Mutational analysis of a nanobody designed against Apilactobacillus dUTPase

The target is dUTPase from Apilactobacillus: MFNFEEMLKKSVADFRLSEQKSNFAVNKNNRLQKAYINLDISLSRLAKDSKRFSILSNSNMNIDITNYKNTMIKDFTESMNLFFLVANLKNWNHLIIISDDEQNKLFKNKADKEFSNVYLVIKKMMINSFFNHSEKDFTYAWKIFNKFGIVDMNLSIDDISKEFFNKN

The starting nanobody, numbered sequentially rather than by an antibody scheme, is: EVQLVESGGGLVQPGGSLTLSCAASGFIFSLSIMAWYRQAPGKKRELVAAILRYDFKLYMDSVKGRFTISRDNAKNSVYLQMNSLRAEDTAVYYCARGKDLTVDVASWGQGTLVTVSS

Folding the sequences together gives this model.
Amino acid sequence: MFNFEEMLKKSVADFRLSEQKSNFAVNKNNRLQKAYINLDISLSRLAKDSKRFSILSNSNMNIDITNYKNTMIKDFTESMNLFFLVANLKNWNHLIIISDDEQNKLFKNKADKEFSNVYLVIKKMMINSFFNHSEKDFTYAWKIFNKFGIVDMNLSIDDISKEFFNKN
Amino acid sequence: EVQLVESGGGLVQPGGSLTLSCAASGFIFSLSIMAWYRQAPGKKRELVAAILRYDFKLYMDSVKGRFTISRDNAKNSVYLQMNSLRAEDTAVYYCARGKDLTVDVASWGQGTLVTVSS
């Protein structure tokens, strides 16, 4: 299971260090909007690098598994950090914490019939959380994002955790 | 009980082709990640190819463009089509069932020997 408490603690510490070394706090409203835009960019990068949404008819591409795995883990981890940043800026840090029991239920869910709809729902709920200030939509986006990576994309919790904590 | 039975190994000349088959039973085949691993003498067992949910296919760098993984959910079978074989492809090939992209192996087959030699 993910240790979201320790992940969030590290993310908050890294954010505070970056704020001390830069003019990051010059405009708080722009900070939140920029955080959401960067989260949107990171989710789009994850989708693009997944190679699963190509419009071109090349469904049998010979994709190298090592490069693919490393790219997916990196892109997923970047999106996690941006979810943490948004949560921190909104004072929604409590929404990030999913209990081990709830993670077990979430990750035992059957893979969705329509993989593309899962991705679009993540984007929809994430964007709604910005415009509607919706804790429920943010929580839903966060939970489905984790399910998408672990269940639908077959990413390893251990690989993601190692990347997250070994990132300098 | 999970069972994986490989077949189709043999001796083949460089540049030749071979098709490996793996018959599976004891689990919901269509929901599983299926993979081919190989182990050459004195080497660690390495992941060769995987077929993920939604028939998404991944290959190790040295075999992409030459090998094709596929599966038939109706026959509970996974296949590895190996073309343009090289001496370095000589190994025991194992069918495996996994749960994630790292392919943490839940079950292994007995293996089938592929020898690429003149």

All structures and binding effects described here are computed predictions, not experimental measurements.

Trial 1 combines Tyr54Asp and Leu101Thr. In the binder's CDR2, Tyr54 rests against target Phe115 and hydrogen-bonds to Asp152 and the Asp112 backbone. In CDR3, Leu101 contacts target Tyr68 and Lys69 and pairs backbones with Asn154. The prediction is a far worse binder, so the starting design remains the current lead. No reliable pose emerges. Aspartate may be repelled by the two target aspartates, and threonine offers less nonpolar surface than leucine, but the effects cannot be separated.

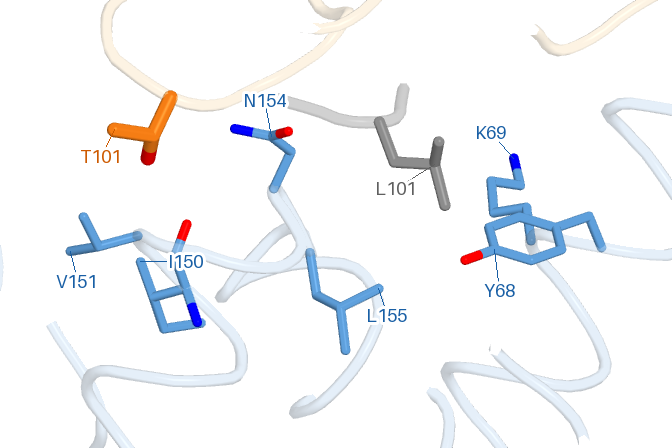
Leu101Thr is overlaid on the earlier pose near target Tyr68, Lys69 and Asn154, with the old side chain gray, the new one orange and target residues blue. Here and below, any dashes link polar atoms that lie close in one sampled model; only those that persist from model to model count as bonds in the text.

Trial 2 makes Leu31Glu, Ile33Val, Lys57Pro and Val103Phe. In CDR1, Leu31 grazes target Lys110 and Ile33 contacts target Asn154. Lys57 in CDR2 hydrogen-bonds to target Asn60, while Val103 in CDR3 has no stable partner. With these mutations, predicted binding goes up, and all four are kept. Glu31 and Val33 preserve the earlier contacts, Pro57 trades its hydrogen bond for a light touch on target Ile63, and Phe103 reaches target Ile65. Binder Arg53 gains backbone hydrogen bonds with target Arg52 and Asn154, while binder Asp61 loses one with target Asp64. Covering the hydrophobic Ile65 plausibly helps, although no mutation is tested alone.

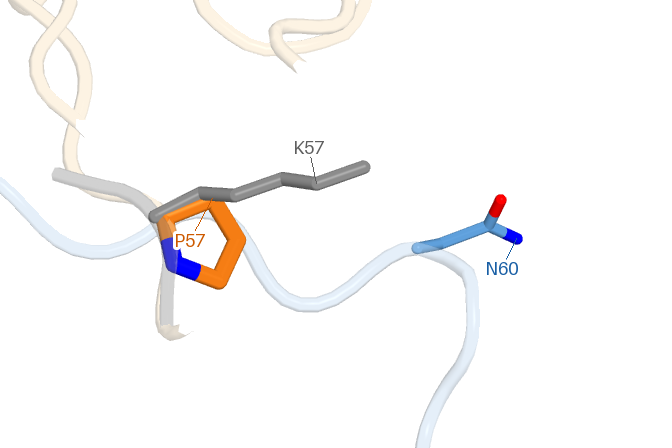
Lys57Pro is shown with target Asn60.

Trial 3 makes Thr102Arg in CDR3, where threonine only brushes target Lys69, Ser156 and Asp159. The modelled interface becomes neither clearly stronger nor weaker, and Thr102 stays. Arginine lies against target Ser156, Asp158 and Asp159, forming a salt bridge with Asp158. The cost of desolvating and ordering a long, charged side chain may cancel that gain.

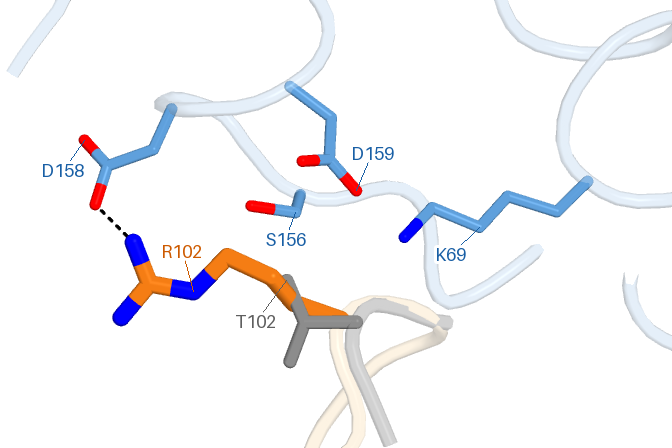
Thr102Arg is shown with target Lys69, Ser156, Asp158 and Asp159.

Trial 4 pairs Arg53Thr with Thr102Ser, at the same lightly engaged CDR3 site. Arg53 in CDR2, besides its backbone bonds, contacts target Ala111 and Asn154 and hydrogen-bonds to the Val151 backbone. The result is a better predicted binder, which becomes the current lead. Thr53 keeps the backbone bond to target Asn154 and adds hydrogen bonds to that residue and the Asp152 backbone. Ser102 makes the same faint contacts as threonine. A short hydroxyl side chain at 53 may fit this polar loop better, though a contribution from Ser102 cannot be excluded.

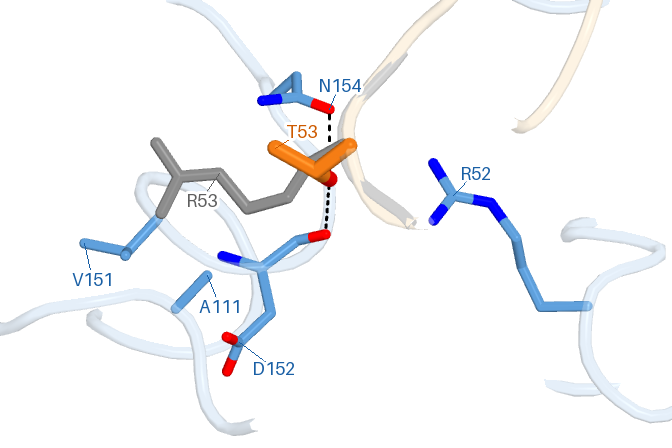
Arg53Thr is shown with target Val151, Asp152 and Asn154.

Trial 5 makes Leu58Tyr in CDR2, where leucine sits against target Ile63, Ile65 and Tyr68. Predicted binding goes down sharply, and Leu58 is retained. The variant cannot be placed with confidence. This hydrophobic patch probably lacks room for a larger ring bearing a polar hydroxyl.

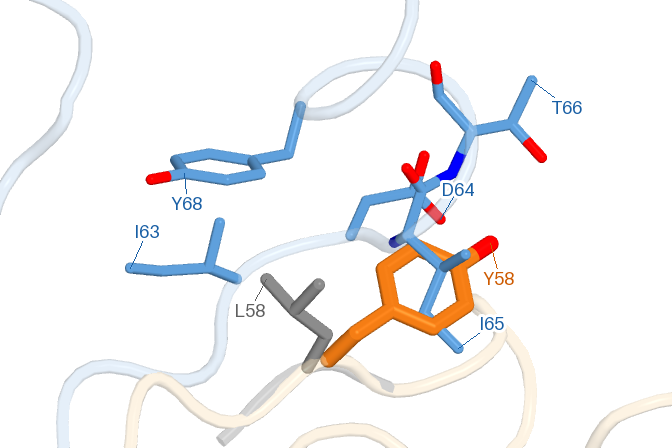
Leu58Tyr is overlaid on the earlier pose near target Ile63, Ile65 and Tyr68.

Trial 6 makes Phe56Leu in CDR2, where the ring contacts target Lys51, Arg52, Ile63 and Tyr68. Under this mutation, the interface is expected to become stronger, and Leu56 is carried forward. Leucine keeps these contacts apart from Arg52. Binder Leu52 now reaches target Tyr68, and binder Thr53 gains a backbone hydrogen bond with target Arg52. In this design, the smaller hydrophobic side chain may let its neighbors settle closer.

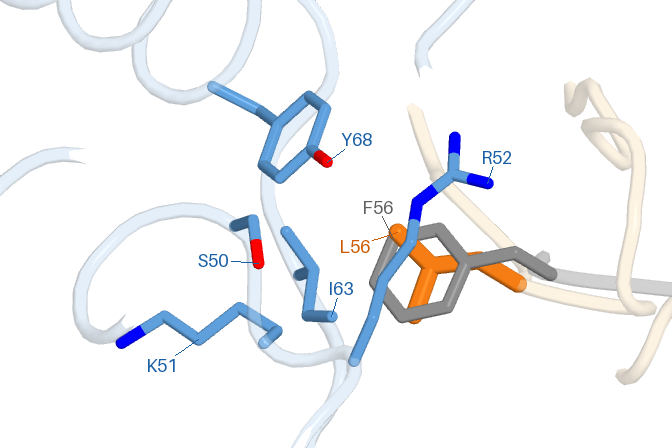
Phe56Leu is shown with target Lys51, Arg52, Ile63 and Tyr68.

Trial 7 combines Leu52Ala and Asp100Gln. Leu52 in CDR2 leans on target Arg52 and Tyr68, and Asp100 in CDR3 on target Asn154 and Ser156. The pair gives a much worse predicted binder and is dropped. There is no dependable pose to inspect. Alanine may leave a gap beside target Tyr68, or the longer, neutral glutamine may fit the Asn154 loop poorly.

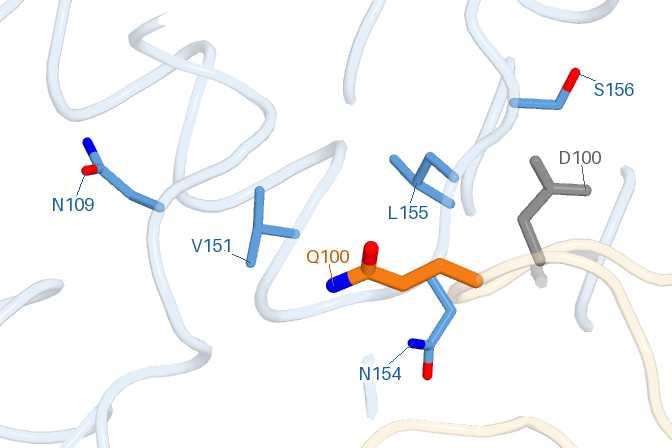
Asp100Gln is overlaid on the earlier pose near target Asn154, Leu155 and Ser156.

Trial 8 makes Pro57Ile and Ser102Tyr. Pro57 grazes target Ile63, and Ser102 skims target Lys69, Ser156 and Asp159. Computed binding falls steeply, and the current lead stands. No convincing complex forms, which such slight original contacts do not explain. Proline may help shape CDR2, or a rigid aromatic ring at 102 may be harder to accommodate than the flexible arginine.

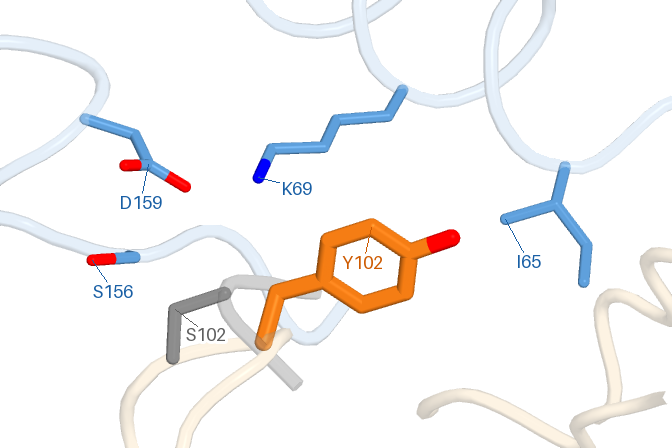
Ser102Tyr is overlaid on the earlier pose near target Lys69, Ser156 and Asp159.

Trial 9 combines Leu52Asp, Pro57Ala, Leu58Trp and Ser102Tyr. The two leucines together cover target Arg52, Ile63, Ile65 and Tyr68, whereas Pro57 and Ser102 make only marginal contact. The predicted interface becomes far weaker, and none of the mutations is kept. The pose is uncertain. A charge at 52 and a bulky ring at 58 could each disrupt hydrophobic packing, and the variant also shares Tyr102 and the loss of proline with trial 8.

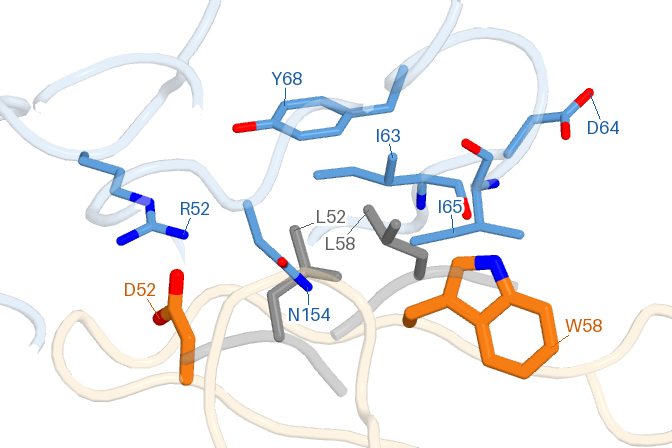
Leu58Trp and Leu52Asp are shown with target Arg52, Ile63, Ile65 and Tyr68.

Trial 10 makes Ala106Leu at a CDR3 position with no lasting target contact. The prediction is essentially no change in binding, so Ala106 stays. Leucine does not engage the target either, which probably leaves its extra nonpolar surface unused.

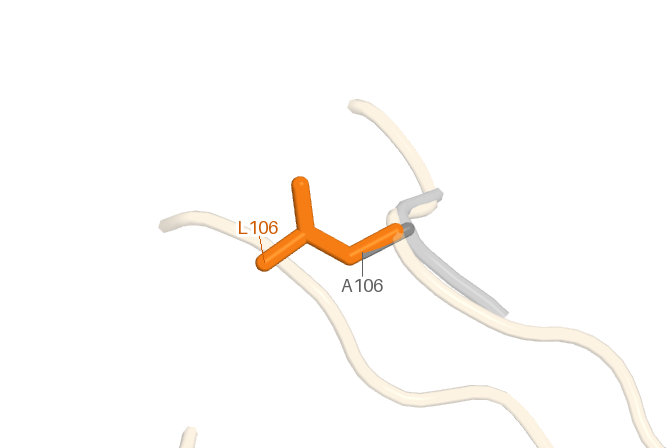
Ala106Leu is shown, with no target residue close enough to draw.

Trial 11 makes Gly98Val and Asp104Glu, at two more CDR3 positions without stable target contacts. Predicted binding goes up, and both enter the current lead. Neither new residue engages the target, so contacts do not explain the gain. Valine might restrict the loop's flexibility, but its effect is not separated from that of Glu104.

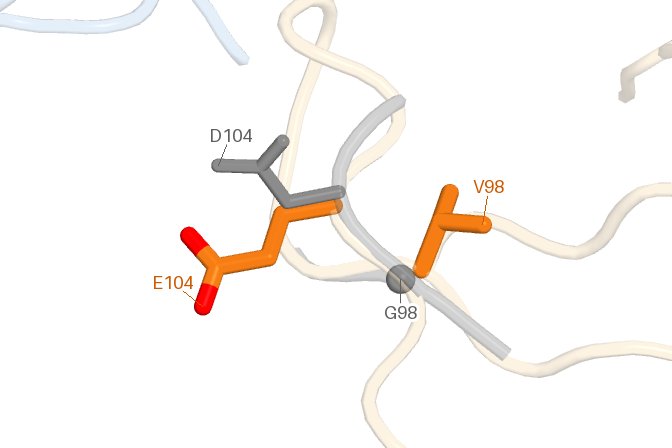
Gly98Val and Asp104Glu are shown, with no target residue close enough to draw.

Trial 12 makes the reversion Leu56Phe, with leucine now touching target Lys51, Arg52, Ile63 and Tyr68. The modelled interface is about as strong as before, and Leu56 remains. Phenylalanine touches the same residues, but binder Leu52 loses its contacts with target Arg52 and Tyr68. The advantage of leucine in trial 6 therefore appears to depend on the surrounding sequence.

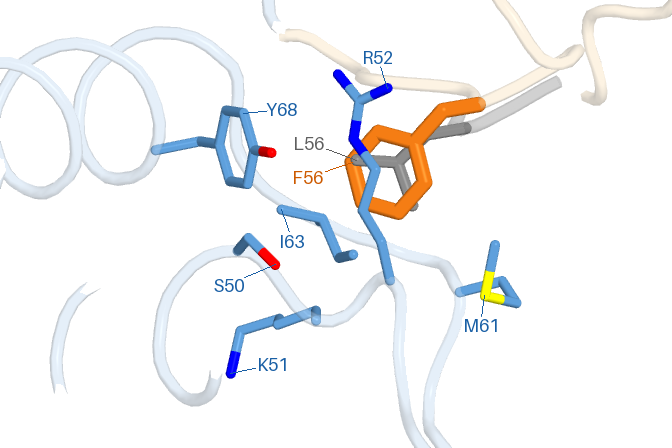
Leu56Phe is shown with target Lys51, Arg52, Ile63 and Tyr68.

Trial 13 makes Glu31Gln in CDR1, where glutamate lies against target Lys110. The outcome is no appreciable change in predicted binding, and Glu31 is kept. Glutamine retains that contact, adds target Ala111 and hydrogen-bonds to its backbone. The new bond may merely offset lost charge attraction to the lysine.

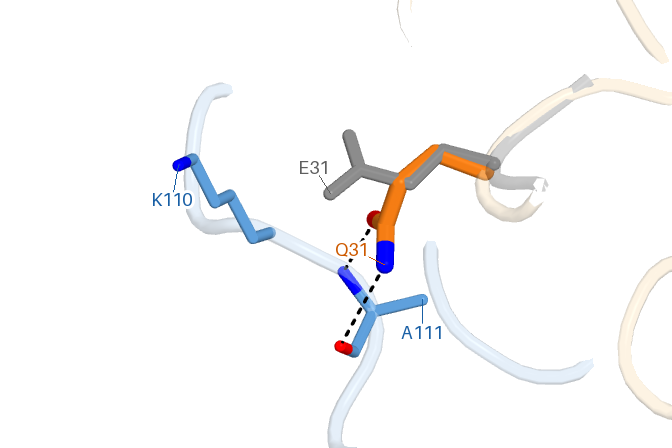
Glu31Gln is shown with target Lys110 and Ala111.

Trial 14 combines Glu31Asp, Thr53Arg, Val98Gly and Phe103Leu. Glu31 contacts target Lys110, Thr53 hydrogen-bonds to target Arg52, Asp152 and Asn154, and Phe103 covers target Ile65; binder Val98 has no steady partner. Expected binding goes down greatly, and the current lead is unchanged. No trustworthy pose results. Losing the threonine's hydrogen bonds may contribute, but earlier leads accommodated Arg53 and Gly98, so the smaller residues at 31 and 103, or the combination, may also matter.

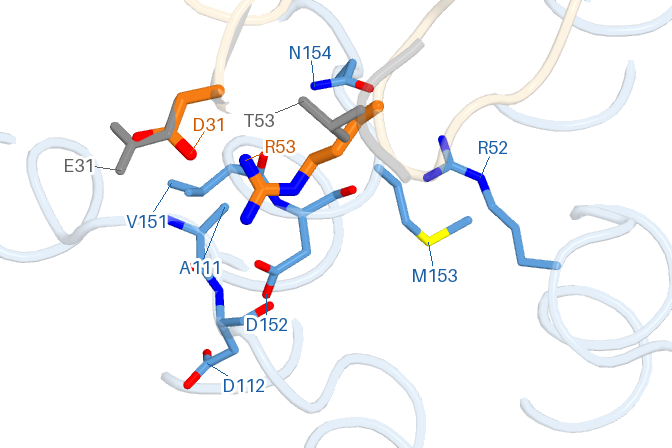
Thr53Arg and Glu31Asp are overlaid on the earlier pose near target Arg52, Ala111, Asp152 and Asn154.

Trial 15 makes Leu58Tyr in the current lead, where leucine still contacts target Ile63, Ile65 and Tyr68. The interface is predicted to become far weaker, and Leu58 stays. As in trial 5, the variant has no reliable pose, suggesting a local misfit that the intervening mutations do not relieve.

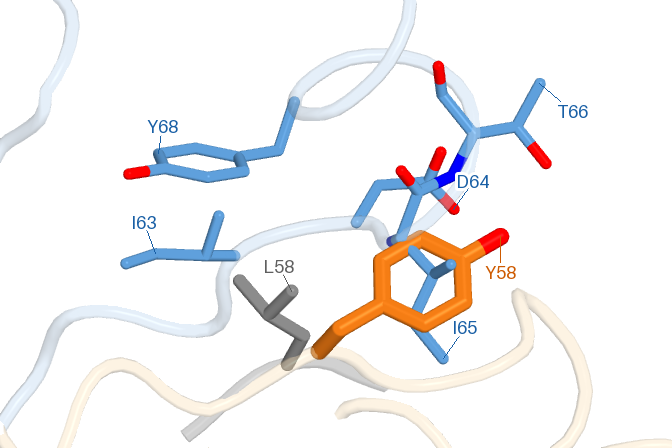
Leu58Tyr is overlaid on the current lead's pose near target Ile63, Ile65 and Tyr68.

The best design comes from trial 11 and carries Leu31Glu, Ile33Val, Arg53Thr, Phe56Leu, Lys57Pro, Gly98Val, Thr102Ser, Val103Phe and Asp104Glu. It has a confidently modelled interface and is predicted to bind far better than the start. Its sequence is: EVQLVESGGGLVQPGGSLTLSCAASGFIFSESVMAWYRQAPGKKRELVAAILTYDLPLYMDSVKGRFTISRDNAKNSVYLQMNSLRAEDTAVYYCARVKDLSFEVASWGQGTLVTVSS

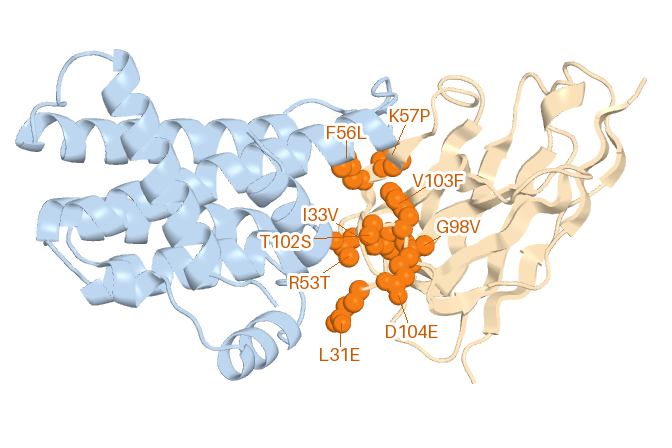
The final complex shows the target in pale blue and the binder in pale orange, with side chains that differ from the start as orange spheres.

The predictions favor a binder that covers target Ile63, Ile65 and Tyr68 with hydrophobic side chains: leucine at 47, 52, 58 and 101, leucine or phenylalanine at 56, and phenylalanine at 103. Backbone pairing accompanies this packing, joining binder Tyr59 to target Ile63 and Ile65, and binder Leu101 to target Asn154. The polar target loop around Asp152 and Asn154 appears best served by a small hydrogen-bonding residue at binder position 53 and tyrosine at 54. Binder Pro57, Val98, Ser102 and Glu104 belong to favored combinations, though their individual roles are unresolved. Extra polar contacts from Gln31 or Arg102 bring no clear predicted benefit. The clearest substitution to avoid is tyrosine at 58. Tryptophan at 58, alanine or aspartate at 52, aspartate at 54 and tyrosine at 102 are also disfavored, although each is seen only alongside other mutations.